A binding site that mixes exposed hydrophobic side chains with charges of both signs poses a double problem. The binder must cover the oily patches closely while compensating the polar groups it takes away from water. Here such a site lies across the strands and loops of a DUF4377 domain-containing protein from Bacteroidota, and the binder is a helical miniprotein of 83 residues. All structures and effects described are computed, with none measured by experiment.

Target sequence: MKNVLFLIIFFLITNFSAQKPVLHDLKDPKMHAGCYIHGKNNPVANLSEDEGALFNLNGKDEIFPSIKGTKEYPEAFGNKTYKIYIRETKSVKDGESCIENKVYSIKIIYKKKAYLYSKKGMCGC

Starting binder: MEKWLKVFEEYLIEAFKDELSKEEAKEIFKKIKKGILKDEDIRERFWNFIAFVASSGKPSREEILEYARKVVKKILKKIEENQ

Modelled complex:
Amino acid sequence: MKNVLFLIIFFLITNFSAQKPVLHDLKDPKMHAGCYIHGKNNPVANLSEDEGALFNLNGKDEIFPSIKGTKEYPEAFGNKTYKIYIRETKSVKDGESCIENKVYSIKIIYKKKAYLYSKKGMCGC
Amino acid sequence: MEKWLKVFEEYLIEAFKDELSKEEAKEIFKKIKKGILKDEDIRERFWNFIAFVASSGKPSREEILEYARKVVKKILKKIEENQ
């Protein structure tokens, strides 16, 4: 009976603390030059060469400074908690503007685990 | 989202000033806003327009208005297809 209680408590604690990072819609998207990753209602990210990447991974919008990428993921951003690696897997020009529609592969390193996402996005001119 | 919806409305009103009164344009925008909230494809076109407005190349006002006309027409066509 005591061993079953410990297993139940451990299972509940592990489930609450072991979550894949969620790409939340930005609360206040800063629409300026760069690329955007589409979300449900708002973009989930703005990728800016000058300011890094804006993401909401933990309930608030946060700028992640540029960091060194890899051969597979040339664009990278991060802080002490998250590393975010991005590459384009598809790029299609919008025939009516200079906008390019993208599909991104996103790898987030969080607590020594890698999580993969595929999201549509776009780059402005 | 509401800030950028207002930006889009303002460009819509100006882009169609020779065809629509301000009141007519605002009524059309109410329909477009409902589409943006309900339809992922319409919403993506909306954000693509906002990204164009914010481009580092600083598109001219005339370029923005021309693109606004195209975006509005495509959104309205999609809304009509959705019924």
């Amino acid at each position: 009976m005591k061993n079953v209680l410990f297993l139940i408590i451990f299972f509940l604690i592990t489930n609450f603390s072991a979550q894949k990072p969620v790409l939340h819609d930005l609360k206040d998207p800063k629409m300026h030059a760069g690329c955007y990753i589409h979300g449900k209602n708002n973009p989930v990210a703005n990728l800016s060469e000058d300011e890094g990447a804006l993401f909401n991974l933990n309930g608030k919008d946060e700028i992640f400074p540029s960091i060194k990428g890899t051969k597979e993921y040339p664009e990278a951003f991060g802080n002490k908690t998250y590393k975010i690696y991005i590459r384009e897997t598809k790029s299609v020009k919008d025939g009516e503007s200079c906008i390019e529609n993208k599909v991104y592969s996103i790898k987030i390193i969080y607590k020594k685990k890698a999580y993969l996402y595929s999201k549509k996005g776009m780059c402005g001119c | 989202m509401e800030k950028w919806l207002k930006v889009f409305e303002e460009y819509l009103i100006e882009a169609f000033k020779d065809e629509l009164s301000k009141e007519e344009a605002k009524e059309i925008f109410k329909k477009i806003k409902k589409g943006i909230l309900k339809d992922e494809d319409i919403r993506e076109r909306f954000w693509n327009f906002i990204a164009f407005v914010a481009s580092s190349g600083k598109p001219s006002r005339e370029e923005i208005l021309e693109y606004a006309r195209k975006v509005v027409k495509k959104i309205l066509k999609k809304i009509e297809e959705n019924q």

Helix 3 of the binder supplies most of the interface. Its Trp47, Ile50 and Ala54 gather around target Met31, its Ala51 meets target Tyr36 and Met122, and its Phe52 rests against target Ser97, Cys98, Ile99 and Cys125.

The first design makes the change Glu40→Met in helix 3, and predicted affinity is essentially unchanged. The glutamate forms a salt bridge with target Lys120, whereas methionine finds no lasting partner. The bridge seems dispensable, perhaps because binder Glu44 pairs with the same lysine. The change is not kept.

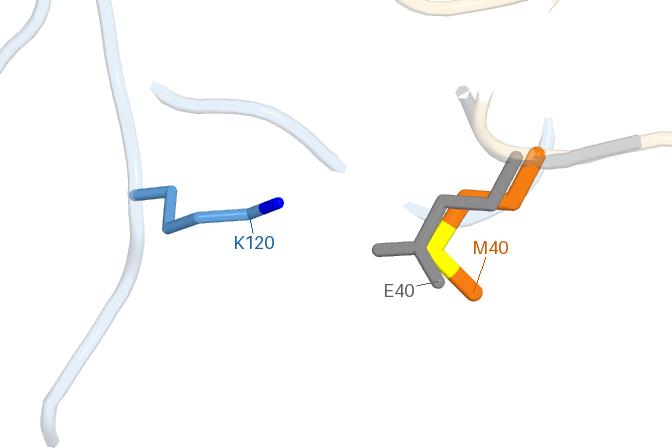
Glu40→Met beside target Lys120, with the old side chain in gray, the new one in orange and the target in blue. The close-ups each come from a single predicted structure, whose polar contacts are dashed; only those that persist from model to model count as bonds in the text.

Combining Trp4→Leu in helix 1 with Trp47→Phe sharply decreases predicted affinity. Both tryptophans lie against target Met31, and Trp47 also touches target Asn42 and Pro43 and hydrogen-bonds to the backbone of Asn41. The altered binder cannot be placed reliably, but both replacements offer less surface, and phenylalanine lacks the indole NH donor. Either change could be responsible.

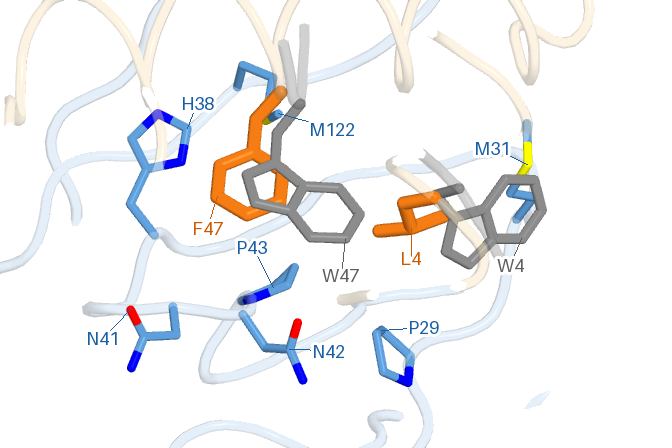
Trp47→Phe and Trp4→Leu near target Met31, Asn41, Asn42 and Pro43.

Ala51→Thr, again made in the starting binder, is predicted to destabilize the complex. The alanine methyl sits against Tyr36 and Met122 on the target's strands. Threonine's contacts are uncertain, but its branched, partly polar side chain may fit poorly in that space.

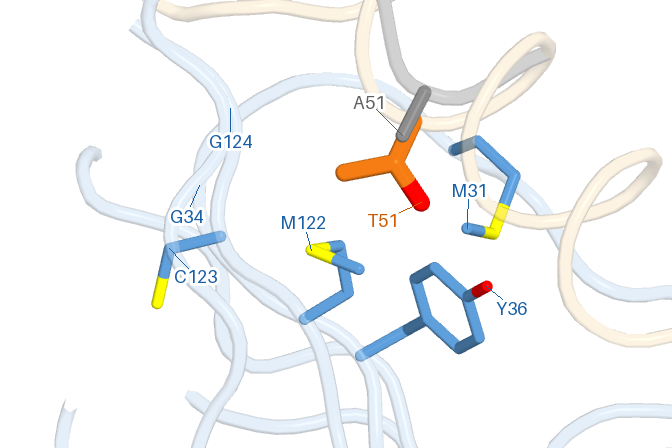
Ala51→Thr with target Met31, Tyr36 and Met122.

With Trp4→Lys alone, predicted affinity decreases. The broad ring that covers target Met31 gives way to a flexible, charged chain. No dependable structure results, so the loss of hydrophobic cover is a likely explanation only.

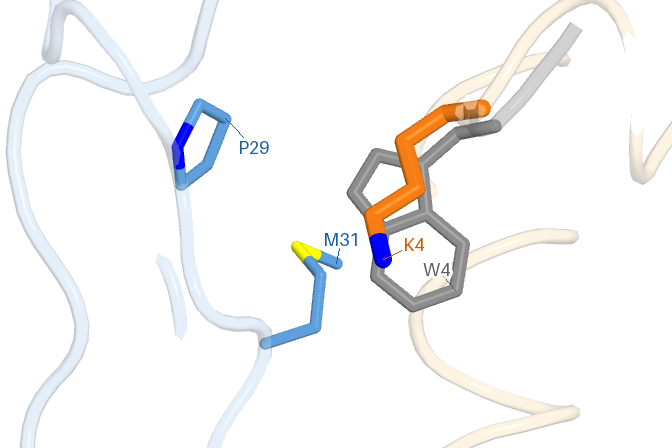
Trp4→Lys beside target Pro29 and Met31.

The next design pairs Ala54→Tyr with Tyr67→Lys in helix 4, and is predicted to destabilize the complex. Originally, Ala54 touches target Met31 and shares a backbone hydrogen bond with target Ala33, while Tyr67 hydrogen-bonds to target Asp94 and rests on Ser97. The new arrangement is unresolved; crowding at one position and the loss of a ring at the other are both plausible costs.

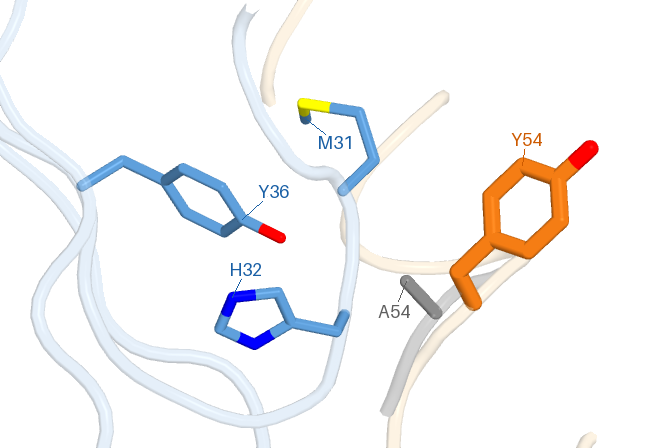
Ala54→Tyr among target Met31, His32 and Tyr36.

A large decrease in predicted affinity follows Ala51→Ser together with Tyr67→Ala. Serine brings a hydroxyl to the largely nonpolar contact with target Tyr36 and Met122, and alanine cannot reproduce the tyrosine's hydrogen bond to target Asp94. The model gives no trustworthy geometry, and the two effects cannot be separated.

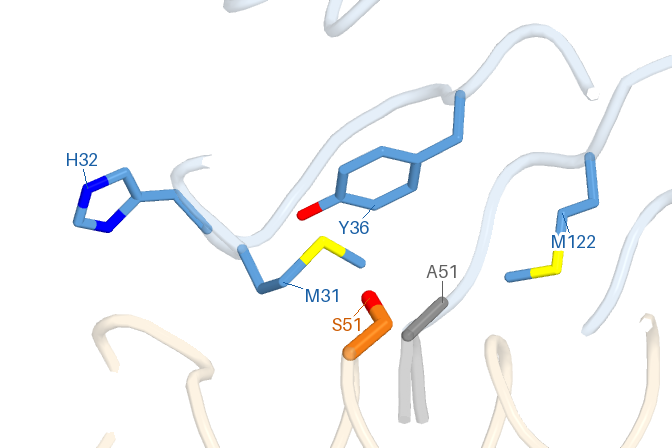
Ala51→Ser with target Met31, Tyr36 and Met122.

Glu44→Asp with Ile50→Leu, both in helix 3, decreases predicted affinity. Glu44 lies along target His38 and pairs with Lys120, and Ile50 touches target Met31. These changes preserve charge and hydrophobicity, which suggests that reach or shape matters, although the new contacts cannot be assigned.

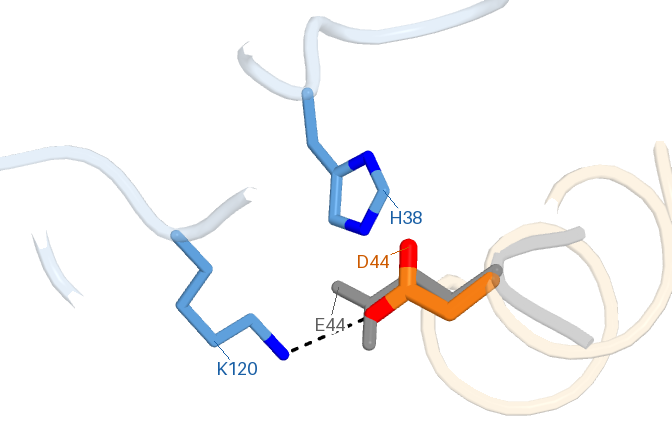
Glu44→Asp beside target His38 and Lys120.

Introducing Ala54→Leu and Tyr67→Trp together is predicted to destabilize the complex. Leucine adds bulk where alanine meets target Met31, and tryptophan replaces the phenol that bonds to target Asp94 with a larger ring. Either might be hard to accommodate, but how this binder sits remains unclear.

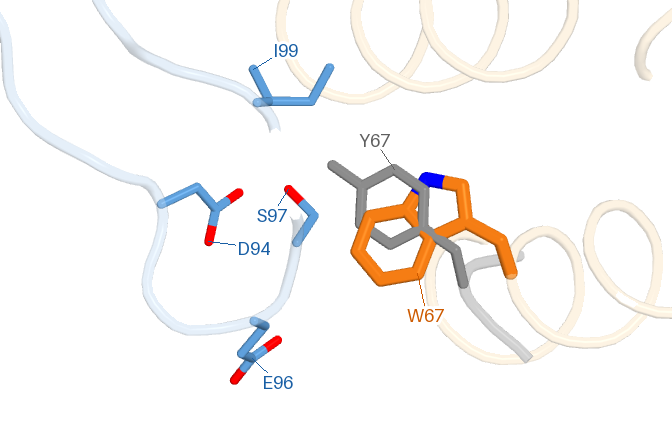
Tyr67→Trp near target Asp94, Glu96, Ser97 and Ile99.

When Ala51→Trp is joined by Gly57→Val in the loop after helix 3, predicted affinity decreases steeply. Gly57 only grazes target Cys125, though its flexibility may serve the loop. At binder position 51, an indole probably needs far more room than target Tyr36 and Met122 allow. There is no reliable model to confirm either explanation.

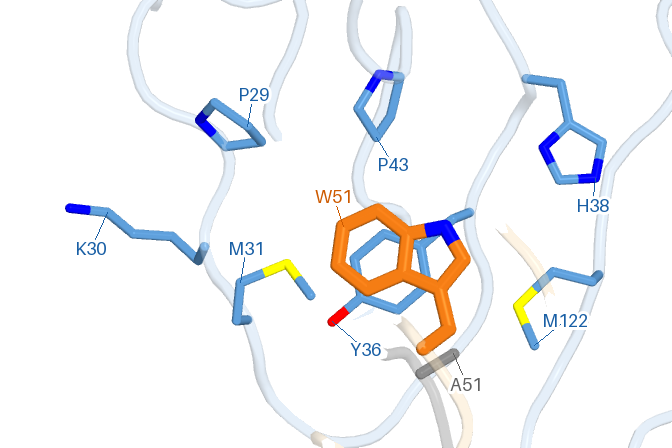
Ala51→Trp with target Met31, Tyr36, His38 and Met122.

Met1→His at the amino terminus, combined with Lys74→Glu in helix 4, decreases predicted affinity. Met1 touches target Asn41, and Lys74 forms a salt bridge with target Glu96. The new side chains cannot be located with confidence, but reversing the charge could turn that attraction into repulsion.

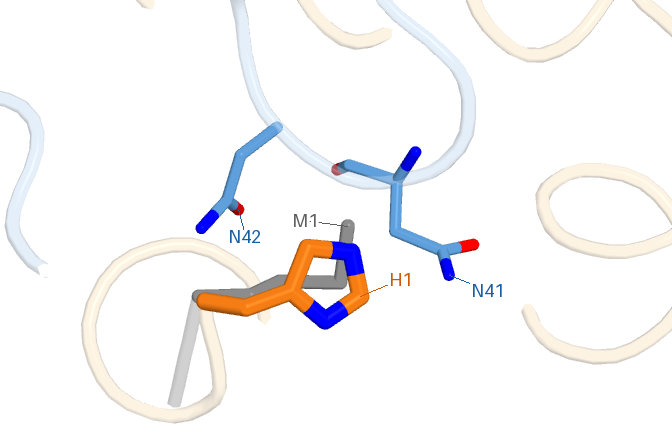
Met1→His beside target Asn41 and Asn42.

The pair Trp4→Pro and Ser55→Lys is predicted to destabilize the complex severely. Proline removes the ring from target Met31 and may distort helix 1. In the binder's loop, lysine replaces a small hydroxyl that bonds to the backbone of target Cys125. No clear binding mode emerges to show which matters more.

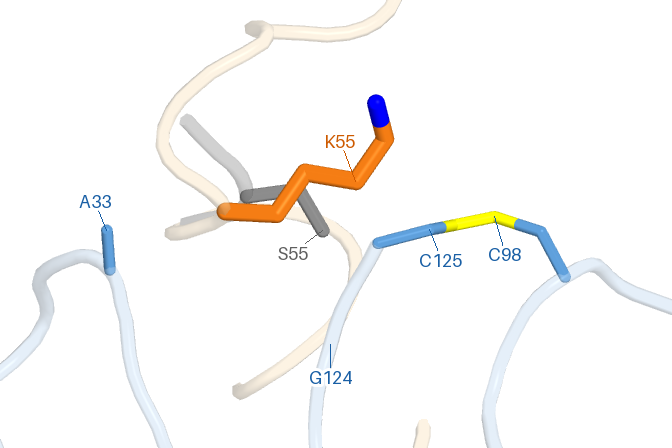
Ser55→Lys near target Ala33, Cys98, Gly124 and Cys125.

Ala54→Val, made alone in the starting binder, increases predicted affinity. Valine keeps the contact with target Met31, although the backbone hydrogen bond to target Ala33 is no longer seen, and elsewhere binder Lys70 gains a salt bridge with target Glu96. Two extra methyl groups may cover the methionine more fully. Leucine and tyrosine may have been too large here, but each came with a change at position 67. The Val54 binder becomes the best design so far and the basis for further changes.

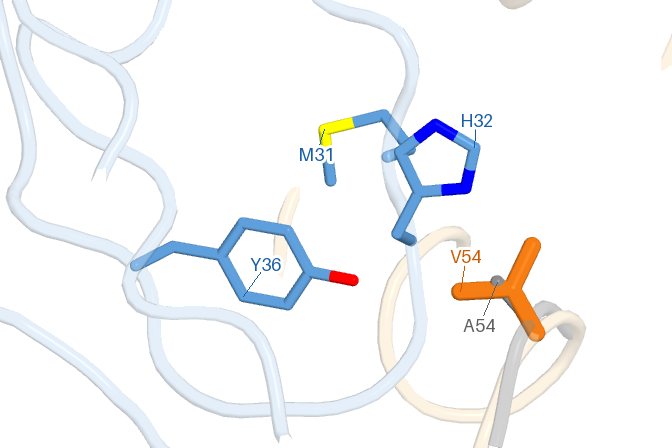
Ala54→Val among target Met31, His32 and Tyr36.

On this background, Trp47→Ile greatly decreases predicted affinity. Tryptophan spans target Met31, Asn42 and Pro43 while bonding to the Asn41 backbone. Isoleucine's placement is uncertain, but it has neither the flat surface nor a side-chain donor. This single change points to Trp47 as an anchor in its own right.

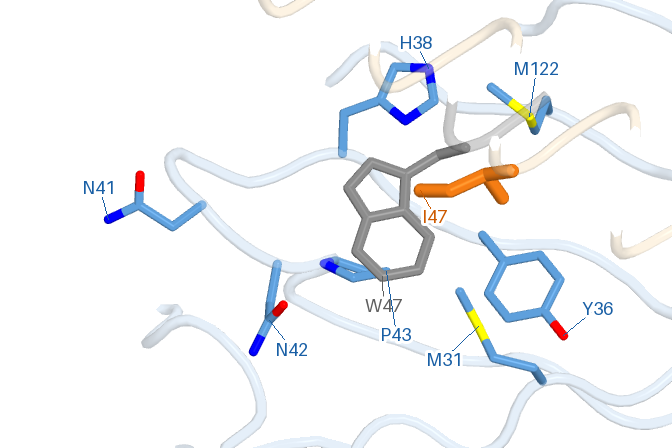
Trp47→Ile with target Met31, Asn41, Asn42 and Pro43.

Met1→Ser is predicted to destabilize the complex relative to the best design so far. The contact with target Asn41 is exchanged for one with target Pro29 and a backbone hydrogen bond to Asn42, and binder Val54 now also touches target His32. These contacts do not readily explain the decrease.

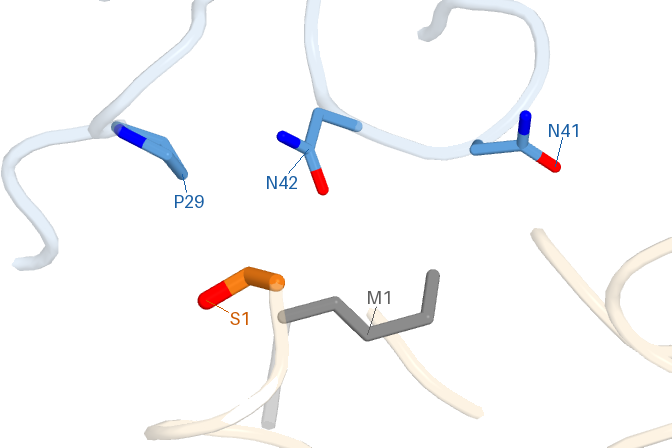
Met1→Ser beside target Pro29, Asn41 and Asn42.

Predicted affinity decreases sharply with Ala51→Lys and Ser55→Pro. Lysine brings length and charge to the spot where a methyl meets target Tyr36 and Met122. Proline constrains the loop where Ser55, in the best design so far, lies against target Gly124 and Cys125. Both are plausible liabilities, though the resulting complex is poorly defined.

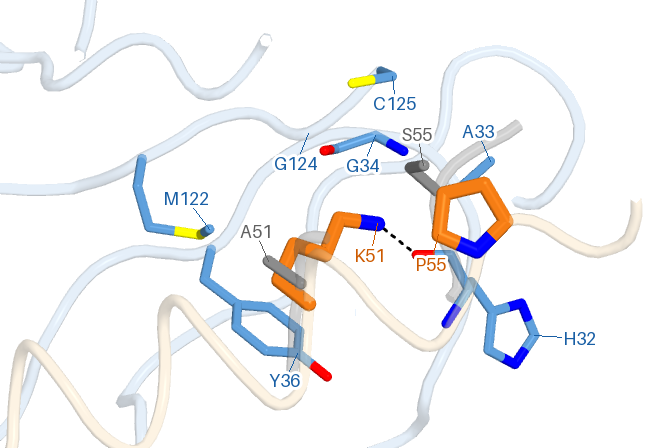
Ala51→Lys and Ser55→Pro near target Tyr36, Met122, Gly124 and Cys125.

Glu44→Asp, now made alone in the Val54 binder, decreases predicted affinity. Aspartate still touches target His38 and pairs with Lys120, but the bridge from binder Lys70 to target Glu96 disappears. With one methylene fewer, the side chain may hold its partners only by shifting the binder.

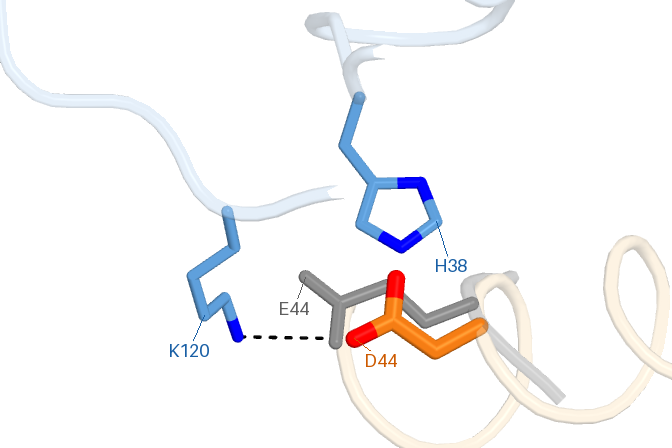
Glu44→Asp with target His38 and Lys120.

Asn48→Arg in helix 3, together with Ser56→Lys in the following loop, is predicted to stabilize the complex greatly. Asparagine's hydrogen bond to target Asn101 gives way to an arginine that pairs with target Asp94 and lies across Ile99 and Met122. Lysine trades serine's bond to the target Cys125 backbone for a salt bridge with target Asp50.

The surroundings also adjust. Binder Arg45 replaces Lys70 as a partner of target Glu96, binder Ser55 leaves target Gly124 and regains its bond to Cys125, and binder Arg43 loses its packing against target Lys40. Long cationic side chains probably help by reaching carboxylates that shorter ones cannot, but neither change can be credited alone. Both are kept.

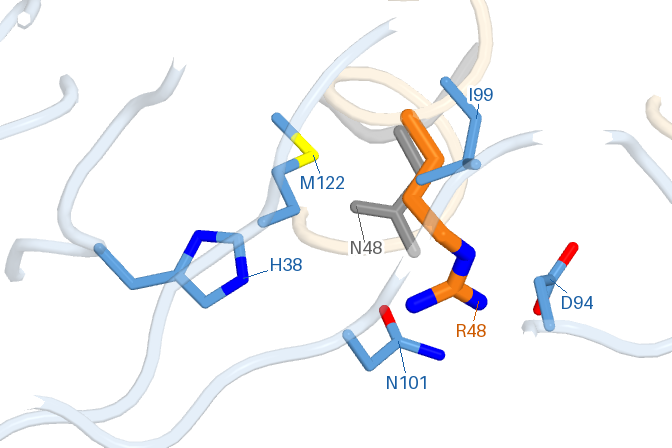
Asn48→Arg among target Asp94, Ile99, Asn101 and Met122.

The best design overall carries Asn48→Arg, Ala54→Val and Ser56→Lys. Its interface is modelled with confidence, and its predicted affinity is far above that of the starting binder.

Final binder: MEKWLKVFEEYLIEAFKDELSKEEAKEIFKKIKKGILKDEDIRERFWRFIAFVVSKGKPSREEILEYARKVVKKILKKIEENQ

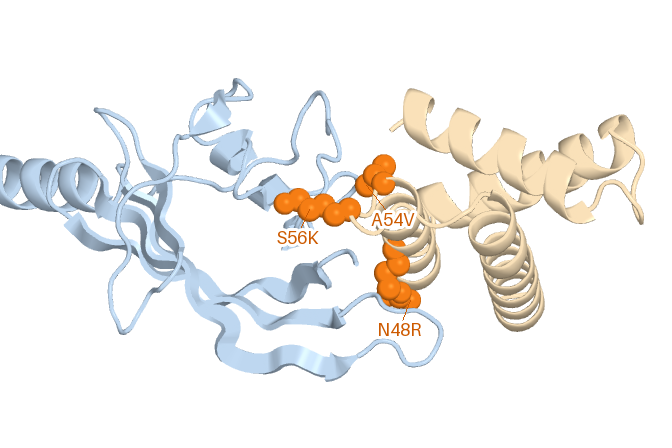
The final complex, with the target in pale blue, the binder in pale orange and the changed side chains as orange spheres.

For this target, the predictions favor a hydrophobic cluster around its Met31, built from tryptophans at binder positions 4 and 47, Ile50 and a compact valine at 54. They favor alanine at binder position 51, against target Tyr36 and Met122, since every design with a replacement there fares worse, although only threonine is tested alone. Binder Phe52 and Arg43 also contact the target, but their importance is untested.

Around this core, the predictions favor long side chains of complementary charge: binder Glu44 for target Lys120, Arg48 for target Asp94, Lys56 for target Asp50, and Arg45 and Lys74 for target Glu96. The charge at binder position 40 appears optional. They disfavor replacing either tryptophan or shortening Glu44 and, on the weaker evidence of paired changes, placing large residues at 54, replacing Ser55 or Tyr67, or reversing the charge at 74.